Substitutions in a minibinder against a MarR family regulator

The target is a DNA-binding MarR family transcriptional regulator from Thiotrichales.

Target sequence: MMNFDLNQFICFNFYNGWREITGFYKDTLGMDVTPQKVYVLEILDTKEKLTMNELSKKMNLDSSAVSTLISRMEKKELVKRTHGTKDRRTVYVQLTSEGEAVRNTLRENFGTLTDNINENISEEDINKLQEIVGKITENHKKLMEQS

Starting binder sequence: SPYGPLGGLLAIFLIFMKYYEVKFEEAVRAYKKGKLTGLTDEQRKLIKRLAKEYEEARKKYKTPYDSFDVVFDELDPDELDILLQIMLIRLAQQ

Folding the sequences together gives this model.
Amino acid sequence: MMNFDLNQFICFNFYNGWREITGFYKDTLGMDVTPQKVYVLEILDTKEKLTMNELSKKMNLDSSAVSTLISRMEKKELVKRTHGTKDRRTVYVQLTSEGEAVRNTLRENFGTLTDNINENISEEDINKLQEIVGKITENHKKLMEQS
Amino acid sequence: SPYGPLGGLLAIFLIFMKYYEVKFEEAVRAYKKGKLTGLTDEQRKLIKRLAKEYEEARKKYKTPYDSFDVVFDELDPDELDILLQIMLIRLAQQ
């Protein structure tokens, strides 16, 4: 009897979800945008700015990886960098007007979709999903330590 | 939700990223050892490029996951479909 690799099957099933999500982003926006960039759009604001360190914490990525992602979004004019007035070494990031427009377009089209998809999804279900993500993060840290 | 109004979809994305990182590393290792066979020219071109980009990212970023995330962020939907095809080929070889 062949051993069944549950992790491979879970990855495959979640990939199908990814295809649905990224296909929807392309259909909605007429452009390619990754879920990581959509997450940045949800974290940031046009009125309030975050430091790179604050954004790194929210994304659970180190500052150099976040800086690379932000540079890509800046080239697309979705975000902008500014420097602090007291400490010019501090770099802040905020949405541009175009970044806000993209985020709002997604919210308008996904708002109805997420309401329909979330029907019969309890707060307990959402909490369990976040617990599962936490376990995946822990397992990932173990893999990084072993490599 | 910590993911905002798009929360449920972004949570699925985060779970997907964790599992896909493991499979991506496995495929890159197999490719580098000459054990990832049966690829089309389009599939070979992509995994060759991604393996190189991942190696360069490992020199720059703190963790394997951060390196994967940065490389994965550059994939467009068509490239992601090709990567899935490579993953399915790898799974069939195991």

All structures and binding outcomes here are computed predictions, with no measured affinities behind them.

Taking the starting binder as the parent sequence, what does Y19W in helix 1 do?

Result: Predicted binding is greatly reduced. Y19 lies against target N7, I10, C11 and I136, whereas the mutant cannot be placed reliably. The larger indole ring may not fit this site.

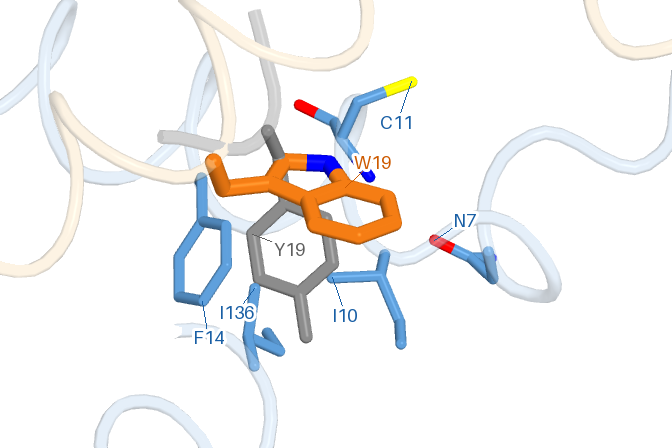
Y19W near target I10, C11 and I136, with the old side chain gray, the new one orange and target residues blue. These views use one predicted model apiece and draw its polar contacts as dashes; the discussion ignores those that don't recur across predictions.

How does the double mutant Y3H/F72Y fare?

Result: It is a far poorer predicted binder. In the parent, loop residue Y3 touches target Y39, and F72 in helix 3 meets target W18. The mutant's binding geometry is uncertain. A smaller ring at 3 or an added hydroxyl at 72 could be responsible.

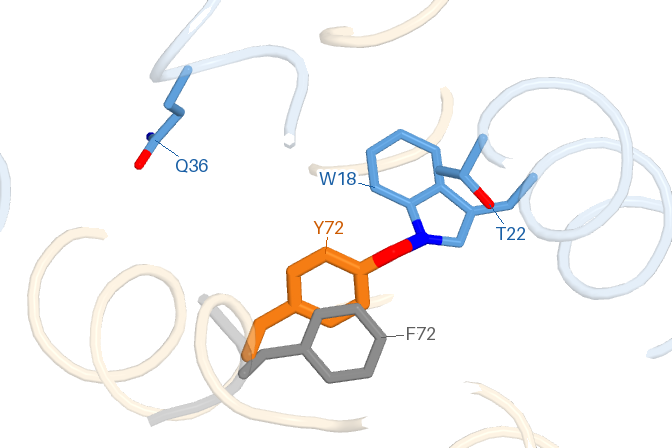
F72Y with target W18, T22 and Q36.

What follows from L80E in helix 4?

Result: The substitution is expected to reduce affinity. L80 rests against target Y15 and W18, and no dependable complex emerges with glutamate. A carboxylate is probably costly to bury beside these aromatic rings.

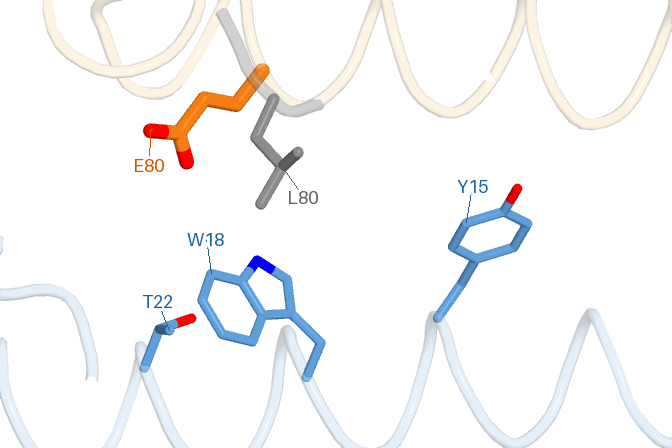
L80E beside target Y15, W18 and T22.

How does K18L in helix 1 compare with the parent sequence?

Result: The mutant is less likely to bind, by the model. K18 only grazes target T137, and the mutant's placement is uncertain, so the contacts do not explain the loss.

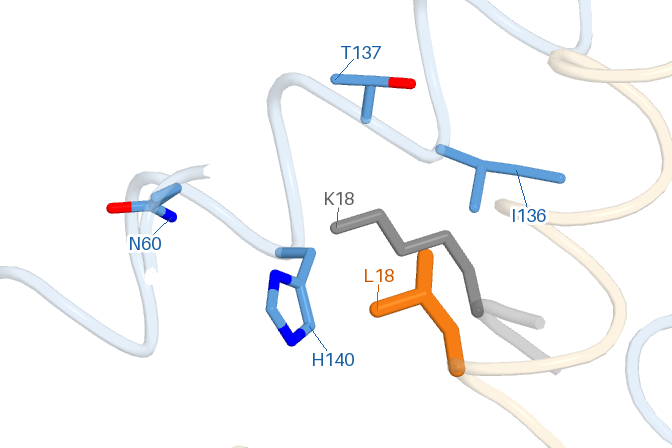
K18L near target I136, T137 and H140.

What is the effect of L6F/L80Q?

Result: The pair is predicted to be very harmful. Loop residue L6 fits against target E42, L106 and F110, while L80 covers target Y15 and W18. With no trustworthy mutant complex, crowding at 6 and lost hydrophobic contact at 80 both remain possible causes.

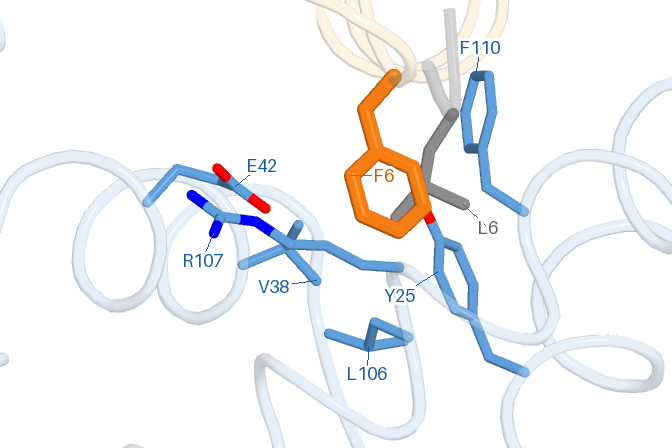
L6F among target E42, L106 and F110.

What happens with P77N in helix 4?

Result: Predicted binding is improved, and this mutant becomes the parent sequence. Proline has no consistent partner, whereas asparagine hydrogen-bonds to target T22. Elsewhere, binder F13 trades target P35 for G17, and binder D66 loses a close approach to the like-charged target D62. The new bond may help, as may freeing the backbone from proline's ring.

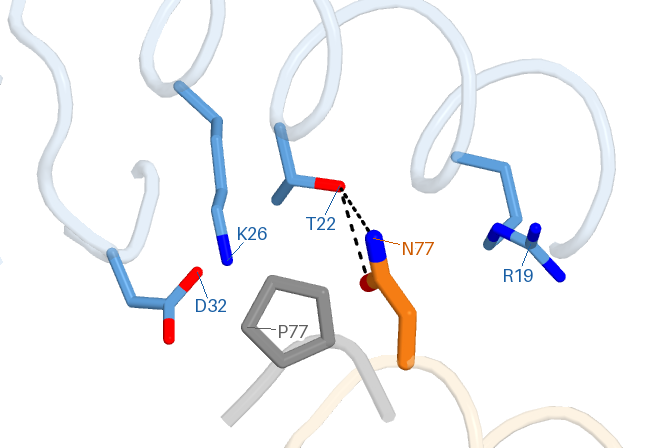
P77N with target R19, T22, K26 and D32.

What does I15F in helix 1 do?

Result: It gives a poorer predicted binder. I15 touches target L129, Q130 and V133. Phenylalanine keeps target V133 but shifts to I136 and T137, and binder L9 loses target I21. The bulky ring may nudge the helix out of position.

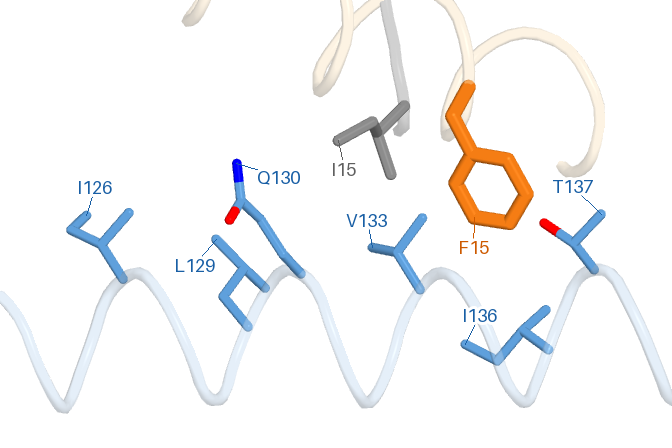
I15F near target L129, V133, I136 and T137.

How does F13Q, in the same helix, fare?

Result: It is expected to enhance affinity greatly and is carried forward. F13 lies against target G17, W18 and I21. Glutamine keeps target I21, reaches P35 and hydrogen-bonds to Y25. Binder F16 now meets target G17 and W18, and binder Y19 bonds to the backbone of target C11, although binder Y20 loses its contact there. The slimmer amide appears to satisfy a polar partner while letting its neighbors settle in.

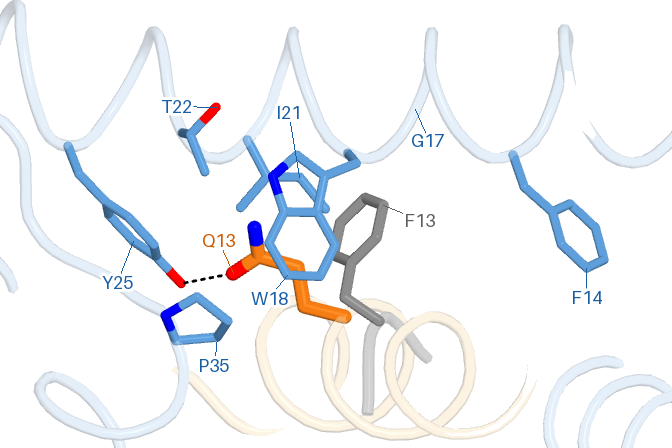
F13Q among target W18, I21, Y25 and P35.

What comes of lengthening an amide with N77Q?

Result: Predicted binding is essentially unchanged, and N77 stays. In the current parent, N77 hydrogen-bonds to target D32, while glutamine bonds to target Y15 instead. Binder Q13 also gains bonds to target T22 and the W18 backbone, without clear benefit. This polar patch seems to offer either amide a partner.

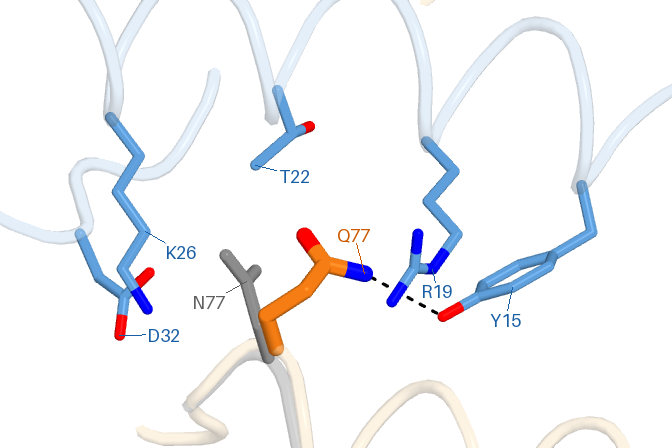
N77Q with target Y15, T22 and D32.

What is the effect of L6R?

Result: By the model, the mutant is much less likely to bind. L6 nestles against target L106 and F110, whereas arginine only brushes target F110 and T114. A charged group probably suits this hydrophobic patch poorly.

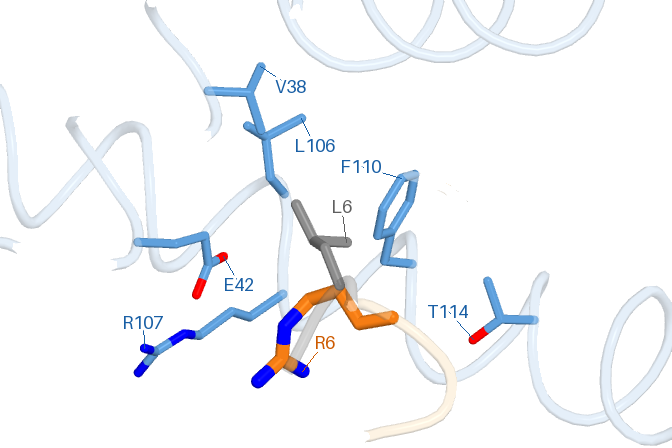
L6R near target L106, F110 and T114.

How does Y3H/D66N compare with the parent sequence?

Result: Predicted binding is reduced. Histidine loses the contact that Y3 makes with target Y39. In helix 3, N66 preserves aspartate's hydrogen bond to the target D62 backbone and adds contact with target L61. The lost aromatic contact is the likelier cause, though neither substitution is tested alone.

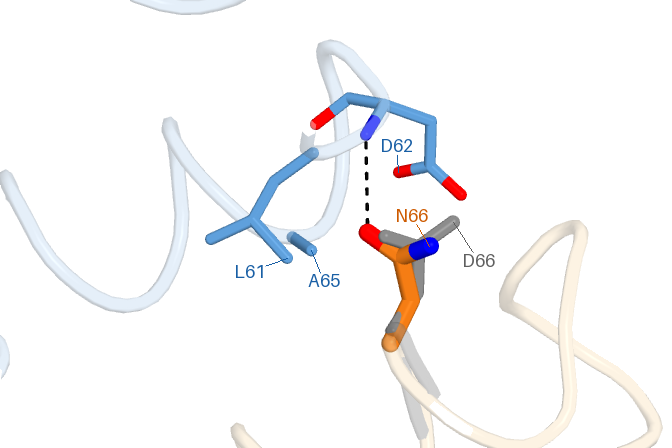
D66N beside target L61, D62 and A65.

What happens with I12G/Y65I?

Result: The mutant is a much poorer predicted binder. I12 in helix 1 touches target L129, and Y65 in helix 3 touches target L61, but neither replacement holds a contact. Binder D69 also loses its hydrogen bond to target Q36. Both helices give up packing, and glycine may also loosen helix 1, so either substitution could matter.

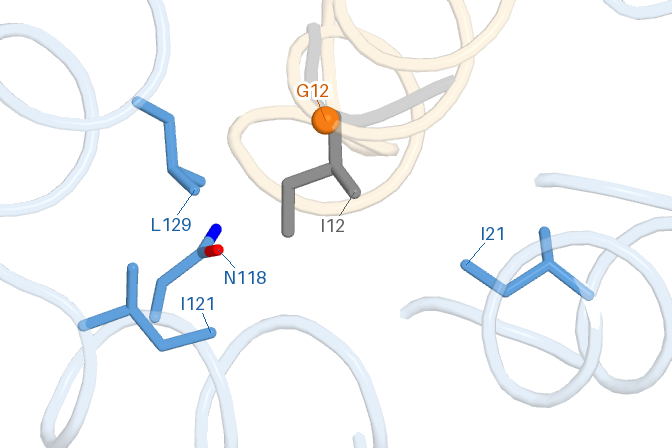
I12G near target I21, I121 and L129.

What does E26M in helix 1 do?

Result: It is predicted to be harmless but brings no clear gain, so E26 remains. Glutamate scarcely reaches target H140, while methionine lies against it. This contact may be too peripheral to matter.

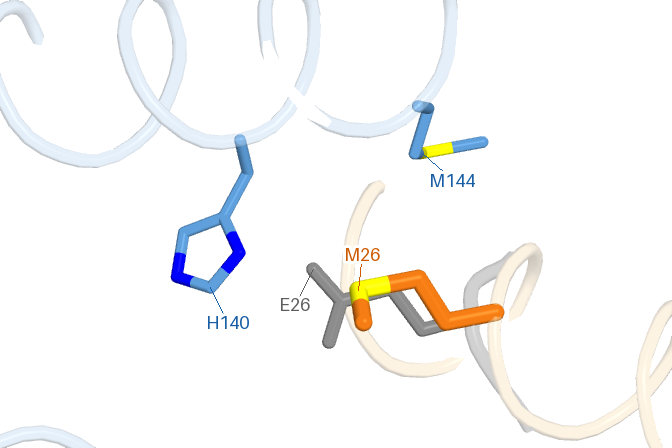
E26M with target H140 and M144.

What follows from E74Q in helix 3?

Result: Expected affinity stays about the same, and the parent sequence is kept. A salt bridge to target R72 becomes a hydrogen bond, with packing preserved. A neutral acceptor apparently serves about as well as a charge here.

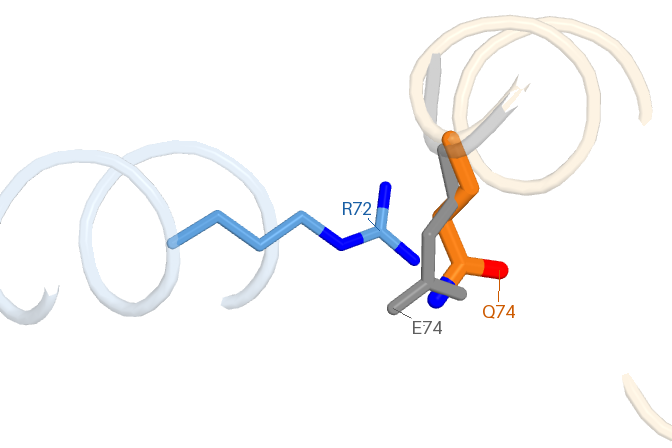
E74Q beside target R72.

How does Y3Q/F72D fare?

Result: Predicted binding is sharply reduced. The substitutions remove the rings that meet target Y39 and W18, and the model finds no convincing arrangement for the complex. This fits a preference for aromatic packing, without showing which position matters more.

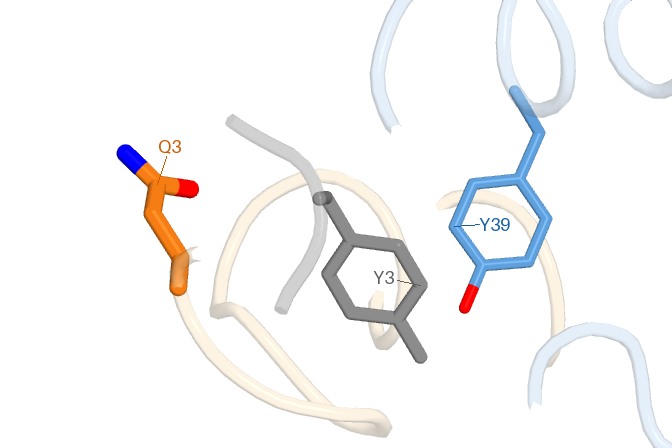
Y3Q near target Y39, with the mutant laid onto the parent's pose.

What is the effect of K60F in helix 2?

Result: The substitution is expected to reduce affinity severely. K60 makes only glancing contact with target S64 and T68, and the mutant has no reliable placement. Such light contacts do not account for so large a loss.

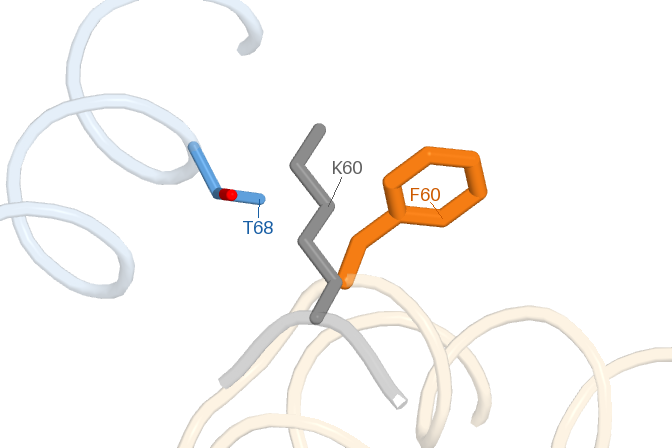
K60F near target T68.

What happens with F16M/D69V?

Result: The mutant is a better predicted binder and becomes the parent sequence. In helix 1, methionine keeps phenylalanine's contacts with target F14 and W18 but gives up G17 and L129. In helix 3, valine loses aspartate's hydrogen bond to target Q36, still touches Q36 and L61, and adds target L69. A nonpolar side chain may suit those leucines, and flexible methionine may adapt well to the rings, but the credit cannot be divided.

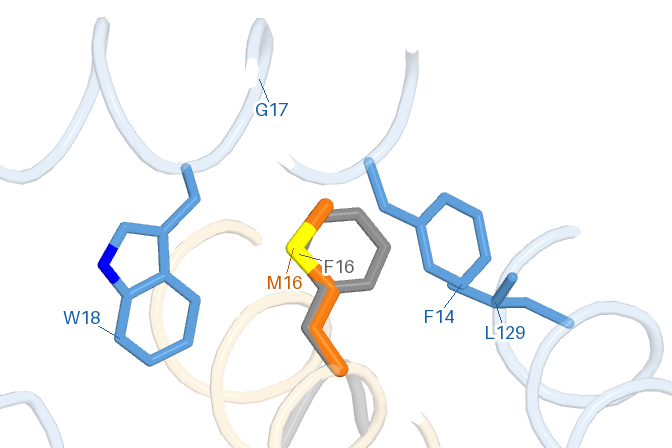
F16M among target F14, G17, W18 and L129.

What comes of D73G/D81I?

Result: The pair is predicted to be harmful. D73 forms salt bridges with target K37 and R72 and a hydrogen bond with T34, partners that glycine hardly reaches. In helix 4, isoleucine still touches target Y15 but loses D81's hydrogen bonds to it and the salt bridge to target R19. Lost charge pairing at either site probably contributes.

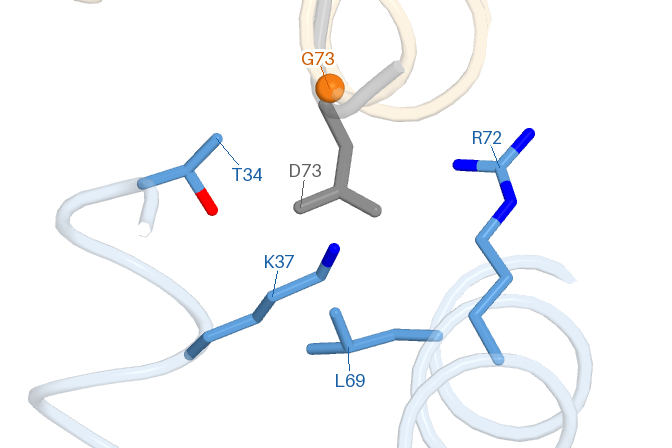
D73G with target T34, K37, L69 and R72.

The best design overall carries F13Q/F16M/D69V/P77N and is a far better predicted binder than the start, with a confidently modelled interface.

Final sequence: SPYGPLGGLLAIQLIMMKYYEVKFEEAVRAYKKGKLTGLTDEQRKLIKRLAKEYEEARKKYKTPYDSFVVVFDELDNDELDILLQIMLIRLAQQ

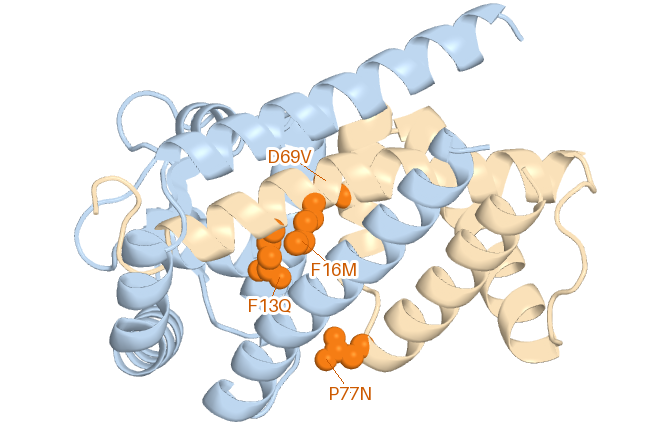
The final complex, with the target pale blue, the binder pale orange and side chains that differ from the start as orange spheres.

The predictions favor a largely hydrophobic face along the binder's first loop and helix 1: leucine at 6 against target F110, isoleucines at 12 and 15 against target L129, and tyrosine at 19 against target I10, C11 and I136. Within that face, they strongly prefer glutamine to phenylalanine at 13, where it bonds to target Y25. They also favor an amide at 77 and the combination of methionine at 16 with valine at 69.

Paired substitutions, which also supply the only evidence for position 12, tentatively support aromatic residues at binder positions 3, 65 and 72, and aspartates at 73 and 81 facing target K37, R72 and R19. Binder positions 26 and 74 tolerate the neutral replacements tried. The predictions argue against extra bulk at 15 or 19, charge in place of leucine at 6 or 80, and hydrophobic replacements for the lysines at 18 and 60.